A lone tyrosine lies among the leucines at the site studied here on SecB, a protein-export chaperone from Alphaproteobacteria. It belongs to a hydrophobic patch formed by helices beside an exposed β-strand.

The target sequence was: MTDDTADAPLENGSLANGGAEAAPAIRVLAQYVKDFSFENPNAPNSLREGAQPKVDLQLDVSARAMDESGVFEVDLKINARSERDGQVQFIVELVYSGLFQFANIPADALEPLLLAECPKILFPFARQLIANNSQAGGYPPLMLDPMDFGALYASQRVERSGQPS

The starting design, a 90-residue minibinder, was: SLLRRLADDEDGELVLFIEDEEDVRRYSRAVREDVEDEEFIRRFRRILRRLLERRRRRRRGGDEFRFTIFVIPYKDKDGNERRMAIVYLD

Predicted starting complex, target first:
Amino acid sequence: MTDDTADAPLENGSLANGGAEAAPAIRVLAQYVKDFSFENPNAPNSLREGAQPKVDLQLDVSARAMDESGVFEVDLKINARSERDGQVQFIVELVYSGLFQFANIPADALEPLLLAECPKILFPFARQLIANNSQAGGYPPLMLDPMDFGALYASQRVERSGQPS
Amino acid sequence: SLLRRLADDEDGELVLFIEDEEDVRRYSRAVREDVEDEEFIRRFRRILRRLLERRRRRRRGGDEFRFTIFVIPYKDKDGNERRMAIVYLD
């Protein structure tokens, strides 16, 4: 059998027991729409020109381990509700998912990868799907603003660790 | 404090990080001082309570990781349209 330390560095700069191991790696195995709905309940009246609509947005990022070795499904769920003058224009619900494979990830690095980096990968595709769908509904395309999942995740972690009581 | 904007953009997303019932009370009071729309205040509190209820149920969930972000519009005291982000890490 390969008793190989081929990946183990014999360098004098040994920093940690993990310094010789294979680098962290992530692969996107698949991406797909798990669920997608669009409602236009007050058309055609809601399509007339008027004041700028207000959009309520909810994003849920969830991740779960699959049956095998370092594979996770990450769901990016986006709900958007557009209203104008107290009347709903449209409601869109999207679950856009990816199947990710991780290798050589330290235990404490997994959560930020799943909840910040993976949704960062999925978001542009979900954003375009929503823009296309709102346009098909007869509205100007709803272009979601970029979302800095990393900054929001990191900021929430600081708040959580700062409130140990 | 990270209750302010996270981007260089000065358009004013107010970012609130919610962990427990004390945050609901604290942020509800602060928001009421700056927001004129009572319907928004009612919606805001409903969102926060829903998040906390979901956290209680999920404590039995096992391997799932969850991160929720709401972005909702509001009108401030000066009548300006602004957006608020409510961030919750389960």

All structures and binding effects described here, however plausible, were computed and not measured. In the starting model, the binder's second strand paired with the target's exposed strand, with binder F65, F67, I69 and V71 making backbone hydrogen bonds to target A63, V61, L59 and L57, respectively. Each variant was made by changing the running best, initially this design.

The first change, F67L, replaced a ring that rested against target L115, L152 and Y153. Relative to the running best, it left the predicted association essentially unaltered, and it was not kept. Leucine retained the backbone bond to target V61 and the contact with L115 but no longer reached L152 or Y153. In this background, the smaller hydrophobic side chain apparently sufficed.

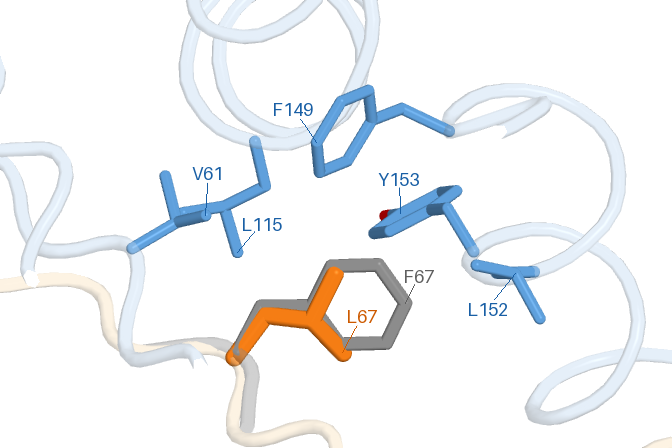
F67L beside target L115, L152 and Y153, with the old side chain gray, the new one orange and target residues blue. Dashes in these pictures mark polar contacts in a single prediction; the discussion ignores those that don't recur across predictions.

F17M+F70V removed rings that lay against target Q156 and Q58, respectively. This variant was expected to bind far more weakly than the running best. It could not be placed reliably on the target, so neither change could be singled out.

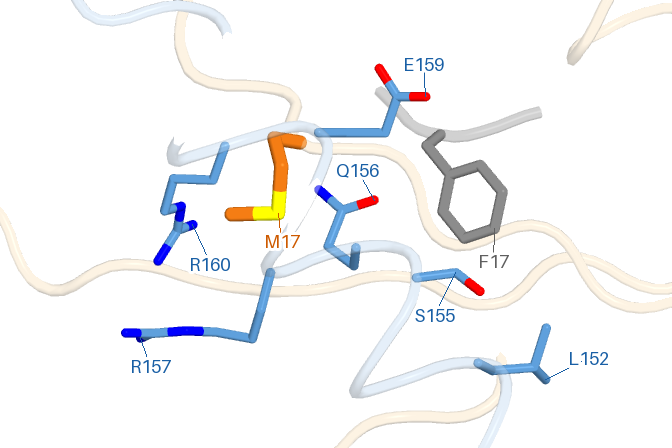
F17M, overlaid on the earlier design's pose, near target L152, S155 and Q156.

E19R reversed the charge of a binder loop residue that only grazed target Q163. Its affinity was estimated to be higher than that of the running best, and it was carried forward. The arginine lay along target Q156, E159 and R160, formed a salt bridge with E159 and hydrogen-bonded to the backbone of S155 and Q156. Its reach and positive charge probably suited this helix's carbonyls and acidic side chain. Binder F17 also gained contact with target L152, while binder V87 lost it.

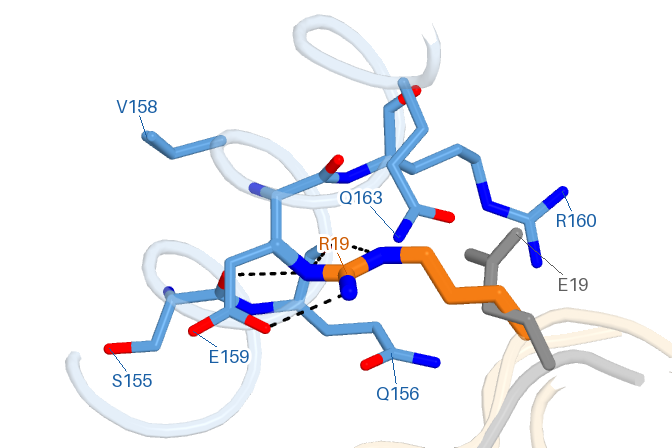
E19R with target S155, Q156, E159 and R160.

V71F enlarged a strand residue that paired with and leaned on target L57. In the prediction, it underperformed the running best. The ring kept those contacts and reached target M147, but binder I69 lost M147 and binder F17 lost target L152. The added bulk may have disturbed existing packing.

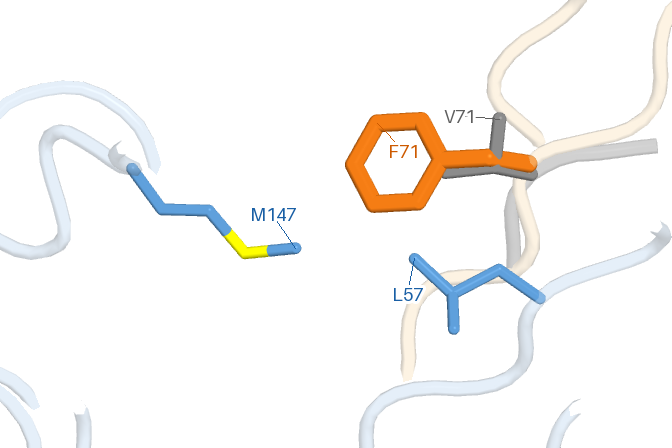
V71F with target L57 and M147.

R19E+F70Y replaced the arginine engaging target S155, Q156, E159 and R160, and added a hydroxyl to the ring beside target Q58. Together, the changes greatly weakened the modelled association. The binder shifted, with E19 making no lasting contact and Y70 only brushing target I121. Losing the arginine plausibly contributed, given its earlier benefit, but the tyrosine's share was unknown.

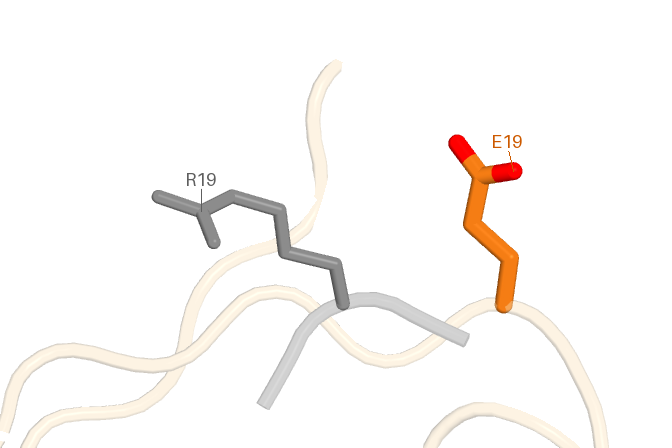
R19E, with the earlier binder overlaid on the variant's pose.

F67L was then tried with R19 present, again removing the ring from target L115, L152 and Y153. This variant was expected to bind far more weakly than the running best. The binder adopted a different pose, in which L67 had no stable partner. The contacts did not explain why the same change had been tolerated before, a caution against assuming that a result transfers between backgrounds.

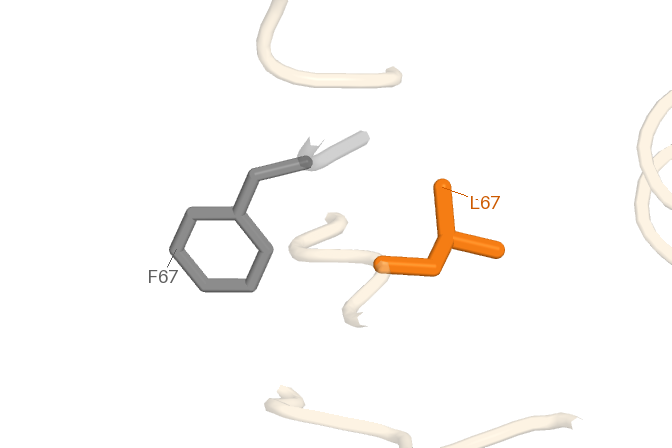
F67L, with the earlier binder superimposed on the variant's pose.

F17E put a carboxylate where a ring had touched target L152, S155 and Q156. The estimated affinity was lower than that of the running best. The binder sat differently, and E17 made no persistent contact. A charged group was probably a poor substitute against this partly nonpolar surface.

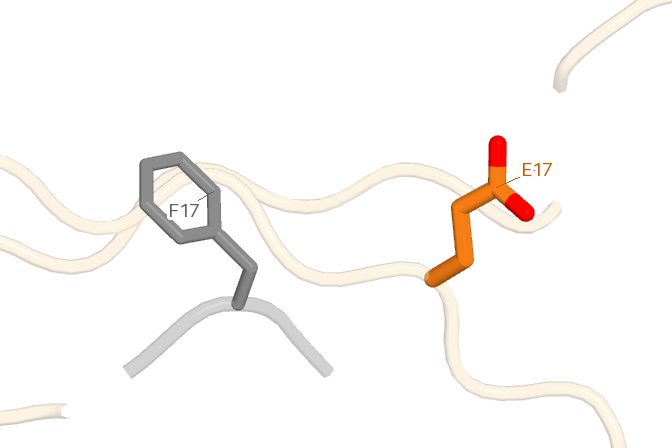
F17E, with the earlier binder laid over the variant's pose.

F67Y+V71I altered both the ring against target L115, L152 and Y153 and the valine against target L57. The pair was predicted to underperform the running best. Both backbone pairings survived, and binder I71 reached target M147. Binder Y67 touched target V61 and L115 and hydrogen-bonded to the L115 backbone, but gave up L152 and Y153. Binder residues 17 to 19 also lost some contacts with that helix, for which the new bond may not have compensated.

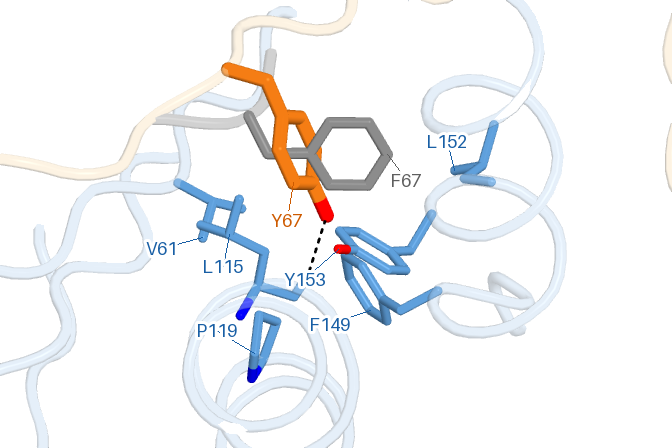
F67Y with target V61, L115, L152 and Y153.

I18Y+F67Y combined the same ring change with replacement of an isoleucine whose backbone bonded to target Q156. This greatly weakened the predicted association relative to the running best. Binder Y67 again bonded to the backbone of target L115, Y18 found no steady partner, and R19 lost its bonds to the target backbone. Both variants containing Y67 thus seemed to loosen the hold on the same helix, although neither isolated that change.

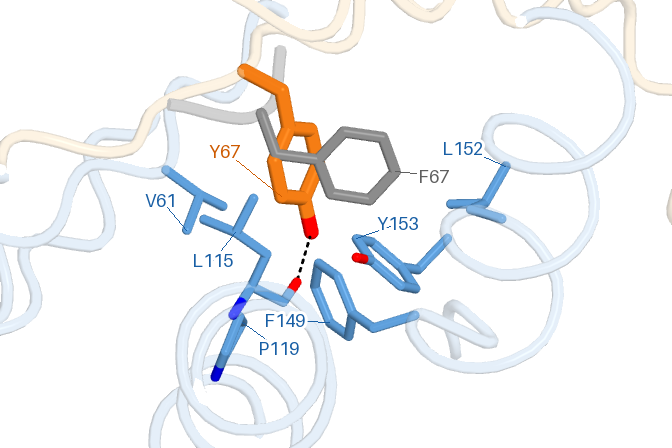
F67Y in the I18Y+F67Y variant, with target V61, L115, L152 and Y153.

R50E+F65L changed a helical arginine with no regular target contact and a ring lying against target A63, E111, L114 and L115. The variant was expected to bind more tightly, and it became the running best. Binder L65 kept the backbone bond to target A63 and the packing against E111 and L115, while E50 just reached target Q58. Leucine may have fitted better, or the charge reversal may have helped an arginine-rich binder helix, but the contacts did not settle the matter.

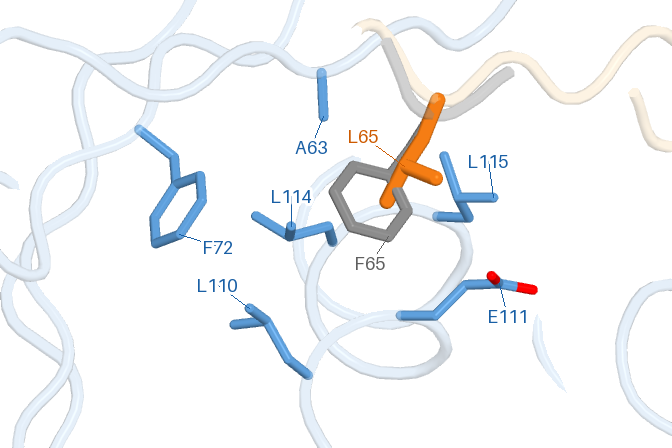
F65L with target A63, E111, L114 and L115.

R43W+R54E replaced helical arginines that formed salt bridges with target D56 and D60, respectively. Affinity was estimated to be far below that of the running best. Binder W43 made no sustained contact, and E54 placed a negative charge near target D60. Lost charge complementarity along this acidic strand was the likely cause, though the cost of each change was unresolved.

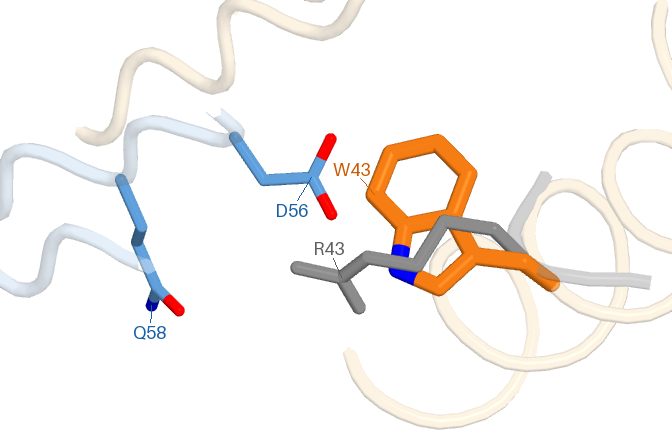
R43W with target D56 and Q58.

V71I, now alone, slightly enlarged the valine against target L57. It roughly matched the running best in the prediction and was not adopted. Isoleucine added contact with target M147 without the losses seen with phenylalanine, suggesting room for modest growth. This also pointed to F67Y as the likelier liability in F67Y+V71I, albeit in a different background.

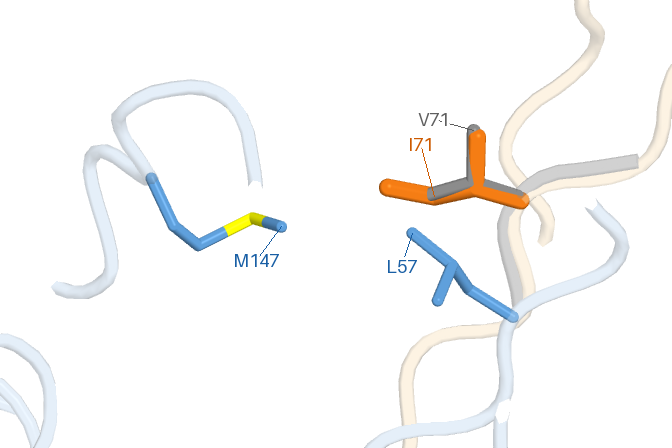
V71I with target L57 and M147.

T68S+R83E altered a threonine that touched and hydrogen-bonded to target D60, and an arginine paired with target D145. The modelled association was little altered, and the running best stood. Serine preserved the hydrogen bond, whereas the salt bridge disappeared, as did the packing of binder R19 against target E159. The bridge appeared dispensable here.

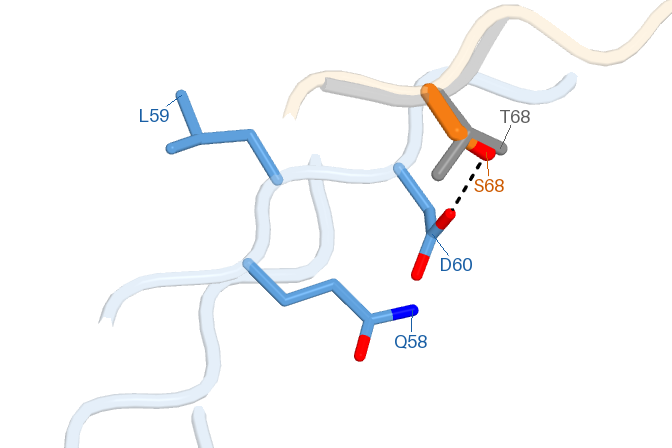
T68S with target Q58, L59 and D60.

R26E reversed a charge in the binder's second helix that only skimmed target P164. The variant was expected to bind about as tightly as the running best and was not retained. Glutamate made no consistent contact, as would fit a peripheral position.

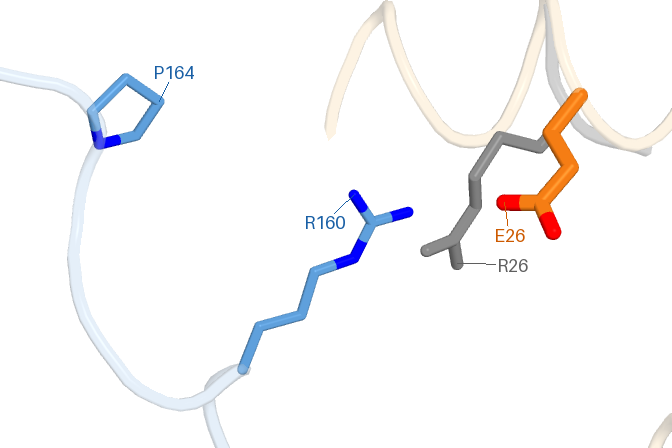
R26E with target R160 and P164.

L65Y+F67I replaced the leucine against target E111 and L115 and the ring against target L115, L152 and Y153. Its estimated affinity was far lower than that of the running best. No dependable pose emerged, so disrupted packing around target L115 remained a conjecture.

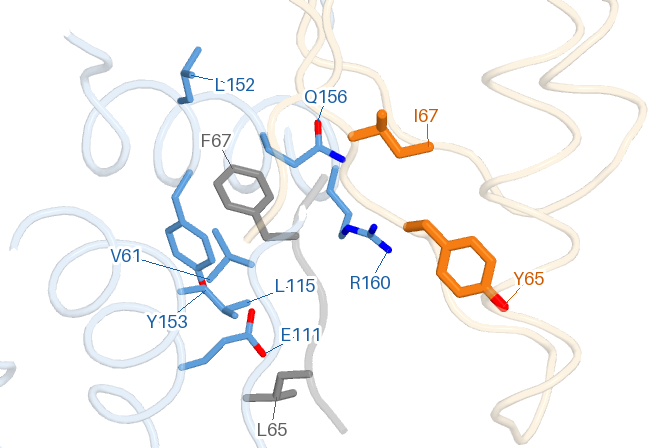
L65Y+F67I, overlaid on the earlier design's pose, with target E111, L115, L152 and Y153.

I72L reshaped a strand residue in marginal contact with target D56. It was computed to be about level with the running best and was not kept. Leucine lay more fully against D56, although a nonpolar contact with aspartate probably offered little. Meanwhile, binder R19 lost its packing against target E159 and approached the like-charged R160.

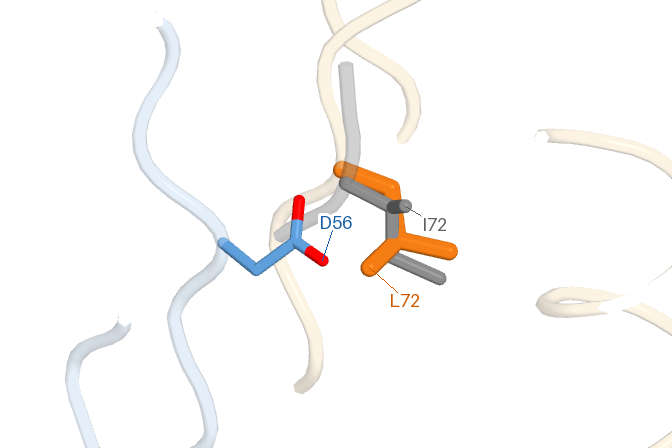
I72L with target D56.

The best design overall carried E19R+R50E+F65L. It was predicted to bind far better than the start, with a confidently modelled interface.

Its sequence was: SLLRRLADDEDGELVLFIRDEEDVRRYSRAVREDVEDEEFIRRFRRILRELLERRRRRRRGGDELRFTIFVIPYKDKDGNERRMAIVYLD

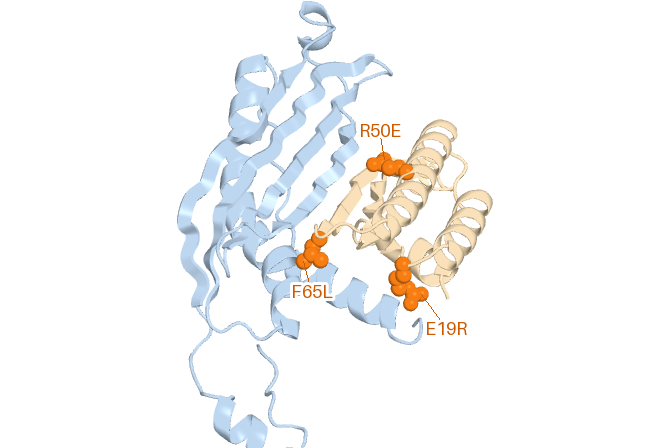
The final complex, with the target pale blue, the binder pale orange and the side chains of E19R+R50E+F65L as orange spheres.

Taken together, the predictions favored a binder strand paired with target residues 57 to 63 and presenting hydrophobic side chains. These were leucine at binder position 65 (tested only alongside E50), phenylalanine at 67, isoleucine at 69 (never varied), and valine or isoleucine at 71. Against the target helix spanning L152 to R160, they favored phenylalanine at binder position 17 and arginine at 19, the only gain traced to a single change. They also favored keeping binder R43 and R54 opposite target D56 and D60. The changes tried at binder positions 26, 68, 72 and 83 mattered little. The predictions argued against glutamate at 17 or 19, phenylalanine at 71, losing both of those helical arginines, and replacing F67, which was tolerated only with leucine in the starting background.